How does a small helical protein grip a surface made mostly of loops? At this site on bacterial ureidoglycolate lyase, proline rings, tyrosines and a leucine lie among exposed backbone groups and charged side chains. A binder must cover the nonpolar parts while leaving the polar ones with hydrogen-bonding partners.

The target sequence: MKKIKIKSLTAEAFNGYGSFYDLINPTGHNLGDFYHDHILYPVSGNQPIGFSTLISKKSDEMIVKKAEYHNYTSEIILPLDGDIIVYVAPPSKNPVPELAEAFLVPQGTMIKLNTGVWHMCPFSVEDITHIMVALPERVYSNDCSVVEYAEEQYIEIIM

The starting design, a 65-residue minibinder: QSERIFNLDDDDDEGLFKAMKSMLSDRFGIRLPGVEGKSYASLSPEDREEFLDQYEEALERMRRR

Computed backbone of the complex, before any changes:
């Protein structure tokens, strides 16, 4: 089982997977106290965007056994009350877990995963973390390509 | 014969094509004029092959690090 170390969330390391922004200690362009347009979520048509809660509980081991991607949407992930670990891999027709990377996403930092990026549910650093997820309504039924890994493809994320 | 790991279907994989273009430009700084602003379905076979070759090479660089 391949083991990967958690990376710090930097623009250089995360480029290609998506973008991120610290909502708690914002920097950059603003209109006074309003820090505008630092994360852009492309939408098309009239499909509603759902804002959902994901509850992540700490696992004894961080083992990735499957992954998914969305063909027609980005995904917003925002940890509300703790740090999370996000697993990603480059877009591809068949899964490439051997190229996977893991990032520490601090509490209050929003990430946007680009369309097509392999990912799975984030891991929690704390015992319980509440996570806001934004996706078009019912994407899990309409735009979710899931692959179960073979055992030799499992990835363990280590500190 | 196995297909390429990154072979794309004209009808179903425009989202993946867009994502792969973004990865190539954002992460690797590679821009291919033959694919800019175009759908995968509209590419010539030669432009598709060049794009897929470049993407495979880019991911191979990730494997070597």
């Amino acid at each position: 089982m391949k083991k990967i170390k958690i990376k710090s969330l930097t623009a250089e390391a995360f480029n290609g997977y998506g973008s991120f922004y610290d909502l708690i200690n914002p920097t950059g362009h603003n209109l006074g106290d309003f820090y505008h347009d630092h994360i852009l979520y492309p939408v098309s048509g009239n499909q509603p965007i759902g804002f959902s809660t994901l509850i992540s509980k700490k696992s004894d081991e961080m083992i990735v056994k499957k992954a998914e991607y969305h063909n027609y949407t980005s995904e917003i992930i925002l940890p509300l009350d703790g740090d999370i670990i996000v697993y990603v891999a480059p877009p591809s027709k068949n899964p490439v877990p051997e190229l996977a990377e893991a990032f520490l996403v601090p509490q209050g930092t929003m990430i946007k995963l680009n369309t097509g990026v392999w990912h799975m549910c984030p891991f929690s650093v704390e015992d319980i973390t509440h996570i806001m997820v934004a996706l078009p309504e019912r994407v899990y039924s309409n735009d979710c390509s899931v692959v179960e890994y073979a055992e030799e493809q499992y990835i363990e994320i280590i500190m | 014969q196995s297909e390429r790991i990154f072979n794309l279907d004209d009808d179903d994989d425009e989202g993946l094509f867009k994502a792969m273009k973004s990865m190539l430009s954002d992460r690797f700084g590679i821009r291919l004029p033959g694919v800019e602003g175009k759908s995968y379905a509209s590419l010539s076979p030669e432009d598709r092959e060049e794009f897929l070759d470049q993407y495979e090479e880019a991911l191979e660089r990730m494997r070597r690090r």

All structures here are computed, and every verdict on binding comes from a prediction of the interface, not from an experiment. Each trial makes several swaps in the best binder so far, called the reference, which at first is the starting design. That design meets the target with an N-terminal loop and two helices.

## Trial 1: Acids and amides

Q: Binder loop residues N7 and D9 graze target K93, and D26 in helix 1 brushes target N15 and G16. What do N7D, D9N and D26Q do?

A: The variant scores about level with the reference, which stays. Q26 rests on target G16 and hydrogen-bonds to its backbone, while its own backbone bonds to target N15. These added contacts bring no net gain.

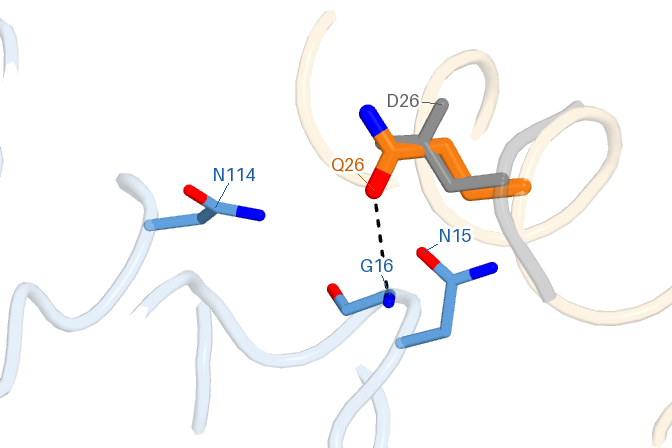
D26Q beside target N15, G16 and N114, with the old side chain gray, the new one orange and target residues blue. In every panel, a dashed line is a polar contact in that particular model; only those that persist from model to model count as bonds in the text.

## Trial 2: Loop hydrophobes

Q: Binder I5 and F6 skim the target loop around S92 to V96. D13 in helix 1 forms a salt bridge with target K93, and L59 in helix 2 covers target P90 and L99. How do I5L, F6I, D13N and L59H fare?

A: They rank lower. L5 and I6 reach target L99, and H59 keeps the leucine's neighbors, but neutral N13 gives up the salt bridge. Binder R63 also loses its bridge to target E98. The lost charge pairs may outweigh the new packing.

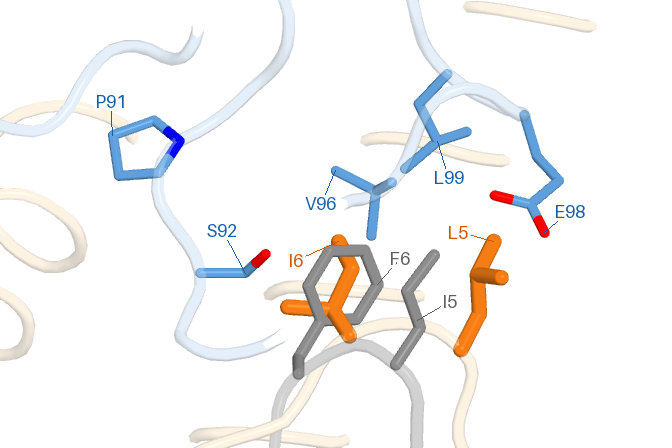
I5L and F6I near target S92, E98 and L99, with the old binder laid onto the new pose.

## Trial 3: Arginines and a tyrosine

Q: Binder R27 in helix 1 pairs with target E101. In helix 2, Y55 hydrogen-bonds to the backbone of target P91, and R63 pairs with target E98. What follows from R27N, Y55V and R63I, plus I5L in the loop?

A: The design scores far below the reference, and the prediction cannot place it reliably on the target. Removing these polar anchors together is a plausible cause, though their separate shares are unknown.

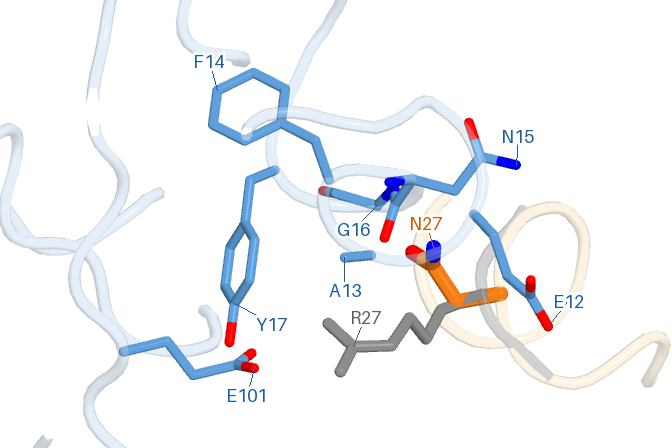
R27N near target A13, N15 and E101, with the variant laid onto the earlier design's pose.

## Trial 4: A ring for methionine

Q: Binder M23 in helix 1 lies against target G16, Y17, P90 and P91. In the binder loop, E3 has no lasting contact, and I5 and F6 only glancing ones. What about E3K, I5A, F6T and M23F?

A: This set ranks higher and becomes the reference. F23 covers the same patch, where a flat, rigid ring probably suits the prolines and glycine. A5 forms a backbone-to-backbone hydrogen bond with target N94, T6 settles on target S92, and K3 stays free. The gain could come from the ring, the loop or both.

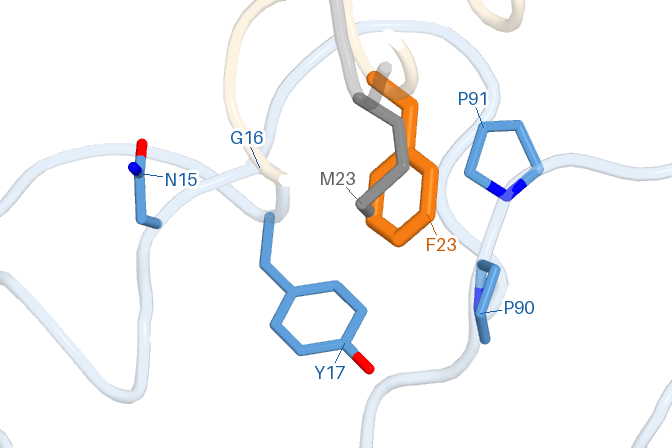
M23F against target G16, Y17, P90 and P91.

## Trial 5: Redistributing bulk

Q: Binder D9 now forms a salt bridge with target K93. M20 in helix 1 rests on target P91, and L59 on target P90 and L99. Where do D9E, M20F and L59A leave the design?

A: It ranks far lower. F20 adds contact with target S92, but E9 loses the bridge, A59 scarcely reaches the target, and binder L16 leaves target P91. Alanine probably uncovers nonpolar surface, and the new ring may crowd its neighbor L16.

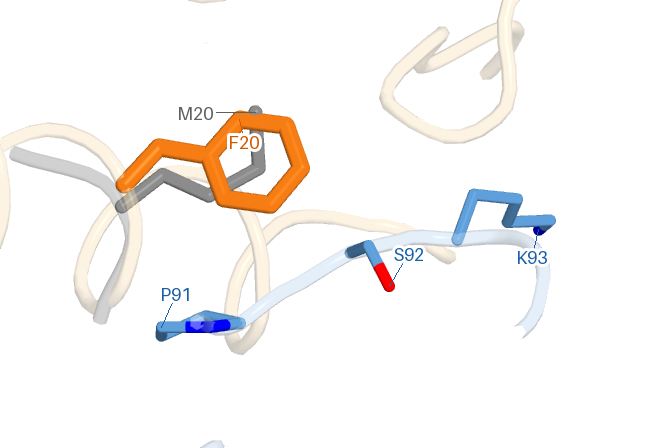
M20F beside target P91, S92 and K93.

## Trial 6: Moving charges

Q: Binder F23 covers the target's proline patch, G15 in helix 1 grazes target N71, and D13 and R63 pair with target K93 and E98. What comes of D13L, G15T, F23E and R63H?

A: The variant scores far below the reference, with no trustworthy placement on the target. Burying a carboxylate against prolines is likely costly, and the swaps also remove the partners of target K93 and E98.

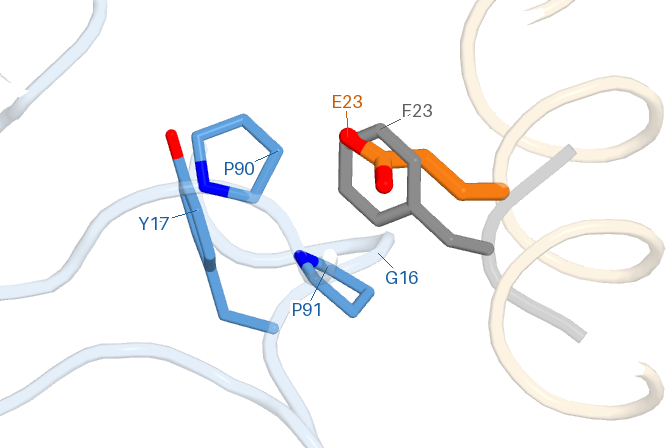
F23E with target G16, Y17, P90 and P91.

## Trial 7: Positions 7, 26 and 52

Q: Binder N7 brushes target K93, the backbone of D26 bonds to target N15, and L52 in helix 2 has no persistent contact. How do N7D, D26Q and L52S compare?

A: They score above the reference, and all three are carried forward. D7 hydrogen-bonds to target N94, which binder K3 and R4 now also engage. Q26 keeps the backbone bond, lies on target G16 and hydrogen-bonds to target N114, plausibly thanks to its longer reach. N7D and D26Q bring no net gain in trial 1, so the earlier swaps, keeping D9 or adding S52 may matter.

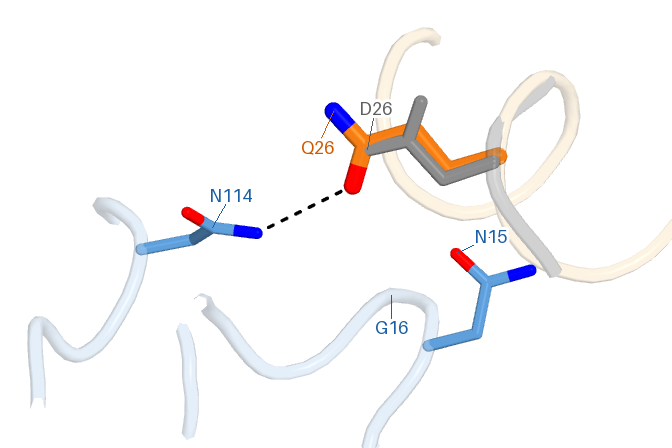
D26Q with target N15, G16 and N114.

## Trial 8: Exchanging aromatics

Q: Binder F23 sits on the proline patch, and Y55 bonds to the backbone of target P91. D9 now only skims target K93, while K21 in helix 1 has no steady partner. What happens with D9N, K21L, F23W and Y55F?

A: The result ranks lower. W23 keeps the prolines but loses target Y17, and F55, lacking a hydroxyl, cannot make the hydrogen bond. Either could explain the drop, as N9 and L21 contact the target much as before.

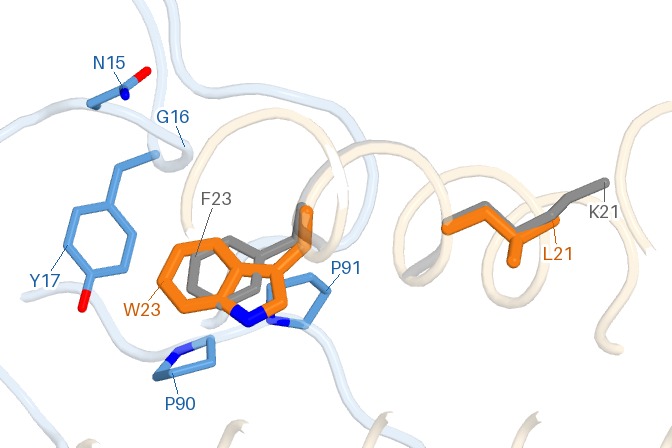
F23W and K21L, with target G16, Y17, P90 and P91.

## Trial 9: A hydroxyl at 23

Q: Binder A5 now pairs its backbone with that of target K93, F23 covers the proline patch, and Q26 reaches target G16 and N114. What is the effect of A5I, F23Y and Q26D?

A: Together they score far below the reference. I5 keeps its backbone bond and Y23 touches the same residues as phenylalanine, but D26 loses target G16 and N114, and binder K3 and D7 release target N94. Those losses may be responsible, perhaps along with the cost of burying a hydroxyl.

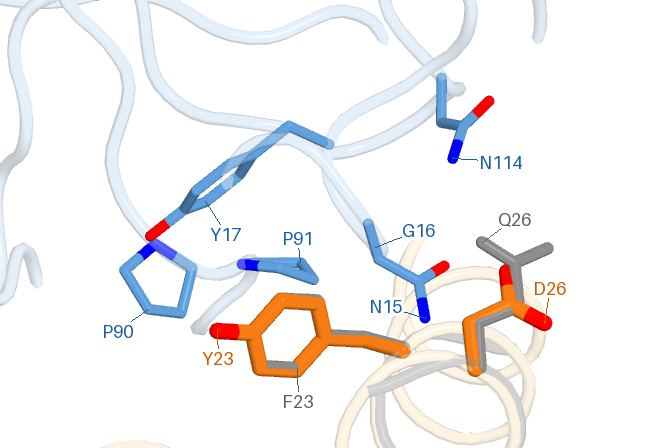
F23Y and Q26D near target G16, Y17, P90, P91 and N114.

## Trial 10: Around the target's lysine

Q: Binder D13 pairs with target K93, which D9 grazes. The backbone of R4 bonds to target N94, and the side chain of Y55 to target P91. How do R4K, D9E, D13A and Y55Q rank?

A: Far lower than the reference. K4 and Q55 preserve their hydrogen bonds, and E9 remains peripheral, but A13 loses contact altogether. The missing salt bridge is a likely contributor, alongside the departure of binder K3 and D7 from target N94.

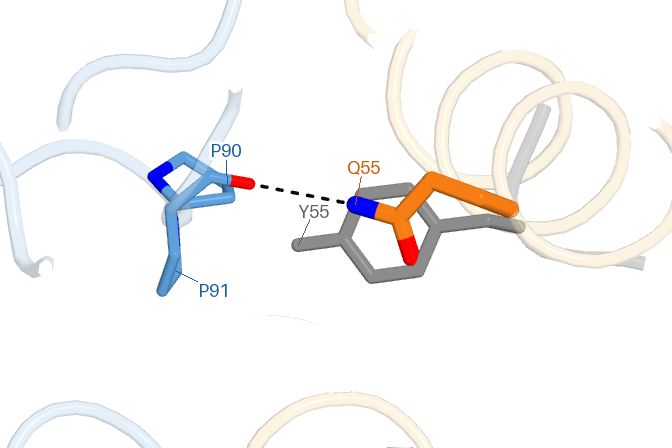
Y55Q beside target P90 and P91.

## Trial 11: Larger side chains

Q: Binder G15 skims target N71 and Y72, L16 in helix 1 nestles among target Y69, P91, S92 and K93, and Y55 bonds to target P91. What do G15T, L16Y and Y55W bring?

A: A design that scores far below the reference. T15, Y16 and W55 hydrogen-bond to target N71, Y69 and S92, respectively. However, target P91 loses its bond from position 55 and its packing from positions 16 and 20. The fit around this proline may matter more than added hydrogen bonds.

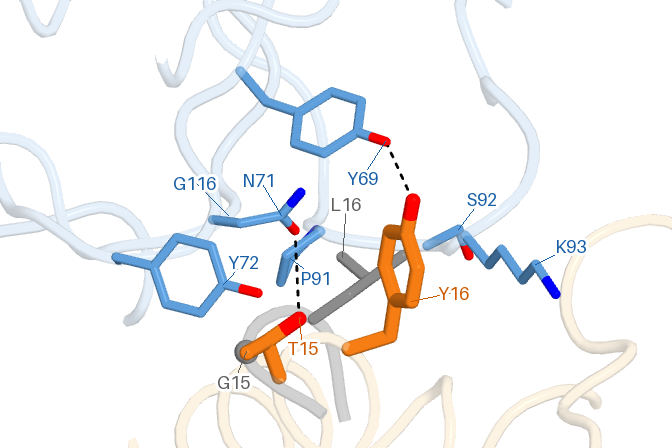
L16Y and G15T near target Y69, N71, Y72 and P91.

## Trial 12: Leucines and a histidine

Q: Binder F23 spans the proline patch, Q26 bonds to target N114, and R63 pairs with target E98. What if the swaps are F23L, Q26H and R63L?

A: The variant ranks far lower. L23 touches only target G16, H26 lies on target N15 without reaching N114, and L63 keeps its packing but has no charge to pair. Leucine seems too small to span the patch, though the polar losses may count too.

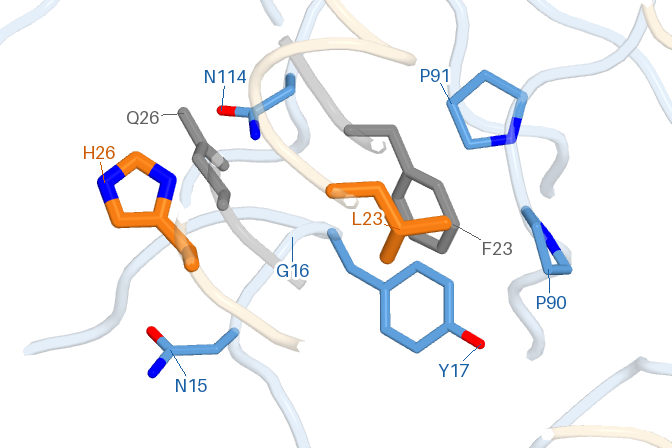
F23L and Q26H with target N15, G16, P90, P91 and N114.

## Trial 13: Three basic residues

Q: Binder K3 and R4 contact target N94, while R27 bonds to the backbone of target N15 and pairs with target E101. How does the design respond to K3Y, R4Y and R27I?

A: It scores far below the reference. Both tyrosines retain the loop contacts. I27 rests on target N15 and G16 but can make neither of arginine's polar interactions, and binder D7 and Q26 lose their side-chain hydrogen bonds. This suggests that packing alone is a poor substitute at position 27.

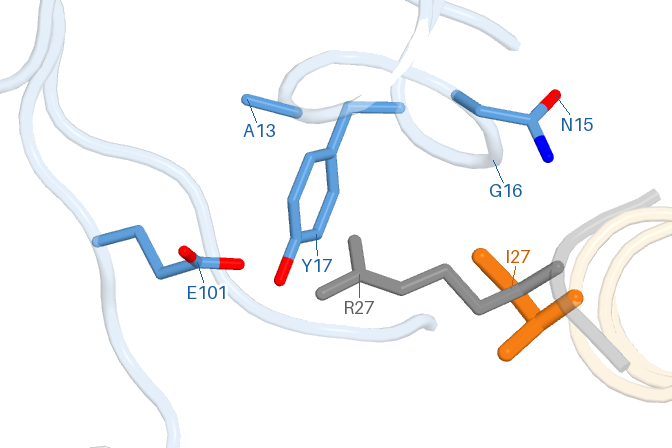
R27I near target N15, G16 and E101.

## Trial 14: The face of helix 1

Q: Binder L16, M20 and F23 all lie against target P91, and K3 touches target N94. What results from K3S, L16M, M20V and F23G?

A: This combination ranks far lower. M16 and V20 still reach the proline, and S3 grazes target N94, but G23 makes no lasting contact, and binder Q26 loses target G16 and N114. Glycine probably leaves the patch uncovered and may also loosen the helix.

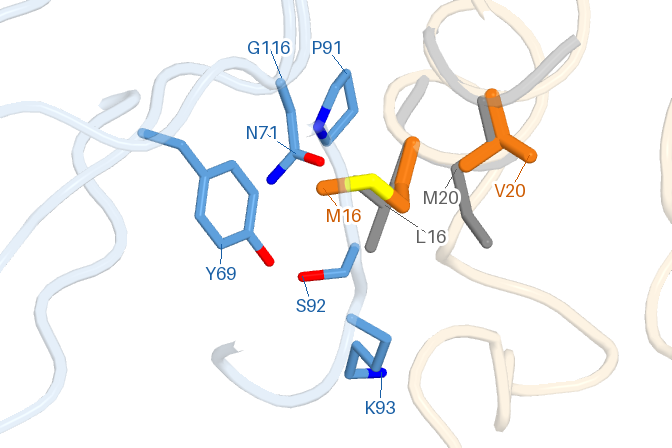
L16M and M20V beside target Y69, P91, S92 and G116.

## Trial 15: Branched side chains

Q: Binder K3 leans on target N94, A5 bonds to the backbone of target K93, and M20 touches target P91. Where do K3L, A5L and M20V land?

A: They score below the reference. L5 keeps the backbone bond and adds target S92 and V96, and V20 stays on the proline. Yet L3 and binder D7 both let go of target N94, a loss that the extra packing apparently does not repay.

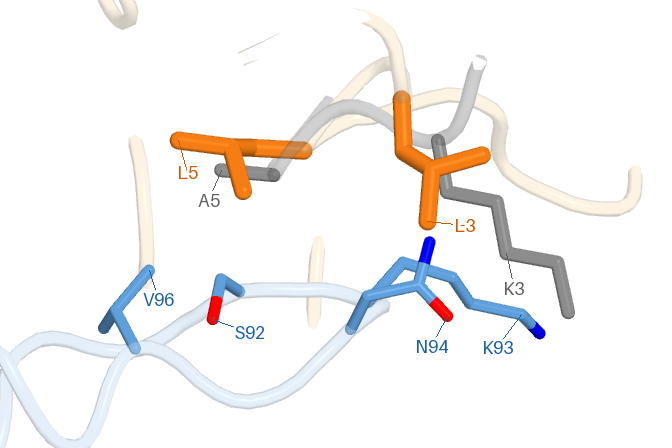
A5L and K3L near target S92, K93, N94 and V96.

## Trial 16: Resizing hydrophobes

Q: Binder L16 touches target Y69 and P91 to K93, F23 the proline patch, and L59 target P90 and L99, while D9 brushes target K93. What do D9T, L16V, F23W and L59F yield?

A: The design ranks lower. F59 spreads onto target S92 and V96, but V16 no longer packs against target P91 or K93, W23 again misses target Y17, and T9 sits free. A poorer fit along helix 1 is a reasonable explanation.

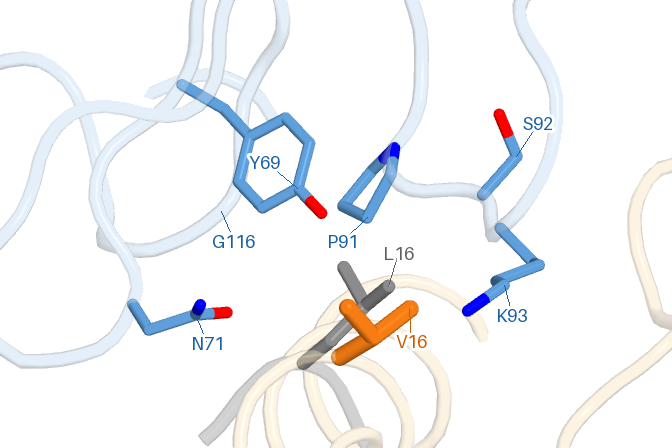
L16V with target Y69, N71, P91, S92 and K93.

## Trial 17: A proline in the loop

Q: Binder A5 bonds to target K93, M20 rests on target P91, Q26 bonds to target N114, and S52 has no regular contact. How do A5P, M20A, Q26L and S52E perform?

A: They score far below the reference. P5 makes backbone bonds with target K93 and N94, and E52 stays clear. A20 hardly reaches target P91, L26 cannot bond to target N114, and binder D7 loses target N94. Thinner packing and missing side-chain bonds may both contribute.

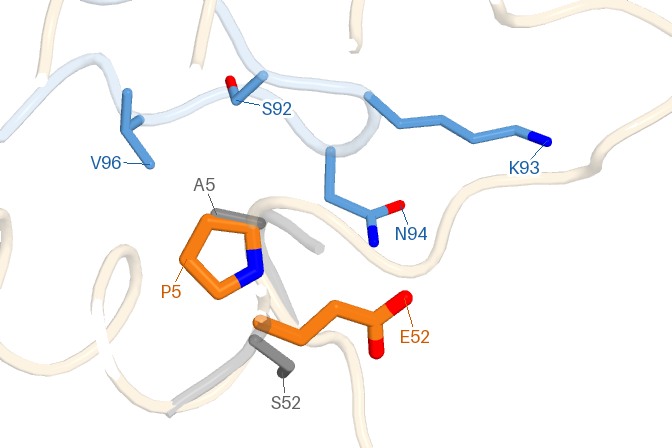
A5P and S52E, with target S92, K93, N94 and V96.

## Trial 18: Charge and bulk

Q: Binder A5 and D13 hold target K93, while L16 and M20 meet target P91. What is the outcome of A5E, D13E, L16F and M20R?

A: The variant ranks far lower. E13 preserves the salt bridge, but F16 leaves the proline and R20 only grazes it. E5 has no steady contact, and the binder loop releases target N94. Disengaging the loop while uncovering the proline probably accounts for the fall.

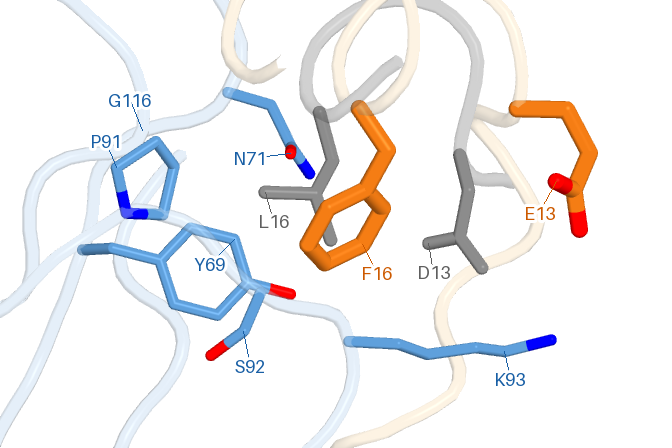
L16F and D13E near target Y69, P91, S92 and K93.

## Trial 19: Positions 3, 19 and 63

Q: Binder A19 in helix 1 fits against target P91 and T115, K3 touches target N94, and R63 pairs with target E98. What do K3H, A19L and R63F change?

A: The design scores far below the reference. H3 disengages, L19 keeps only target T115, and F63 lies on target L99 and E101 with no salt bridge. Binder L16 loses target Y69, and binder R27 sits near the like charge of target K7. Leucine may be displacing helix 1, though the lost bridge could matter as much.

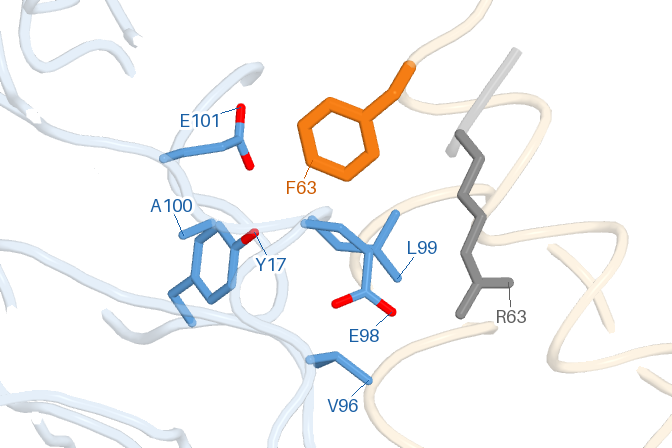
R63F beside target E98, L99 and E101.

## What the target wants

The best design is the one from trial 7, carrying E3K, I5A, F6T, N7D, M23F, D26Q and L52S. It ranks far higher than the start, and its interface is predicted with confidence.

Its sequence: QSKRATDLDDDDDEGLFKAMKSFLSQRFGIRLPGVEGKSYASLSPEDREEFSDQYEEALERMRRR

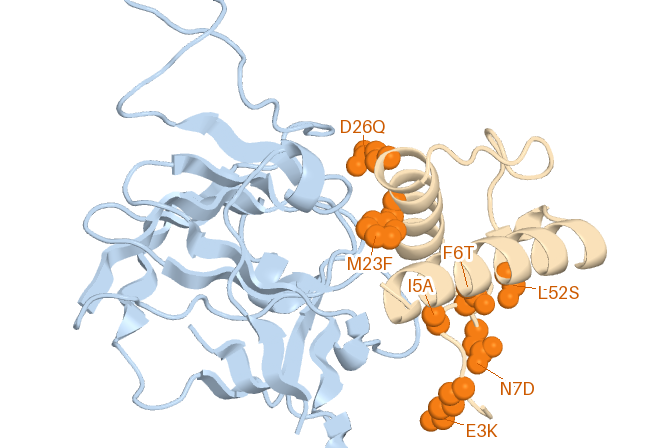
The final complex, with the target pale blue, the binder pale orange and side chains that differ from the start as orange spheres.

Because swaps always come in groups, the preferences of single positions are inferences. The predictions favor a closely fitted nonpolar surface around target P90 and P91: phenylalanine at binder position 23, leucine at 16 and 59, methionine at 20 and a small alanine at 19. Binder M62 also covers target P90, but is never varied.

Around that core, they favor complementary charges, with binder D13, R27 and R63 facing target K93, E101 and E98, respectively. They also favor hydrogen bonds from binder Y55 to the backbone of target P91 and from binder Q26 to target N114, plus a binder loop in which K3, R4, A5 and D7 follow target K93 and N94.

The predictions disfavor designs that remove those salt bridges, put charge against the prolines, or shrink or enlarge the core side chains of the best design. Extra contacts elsewhere repeatedly fail to make up for such changes.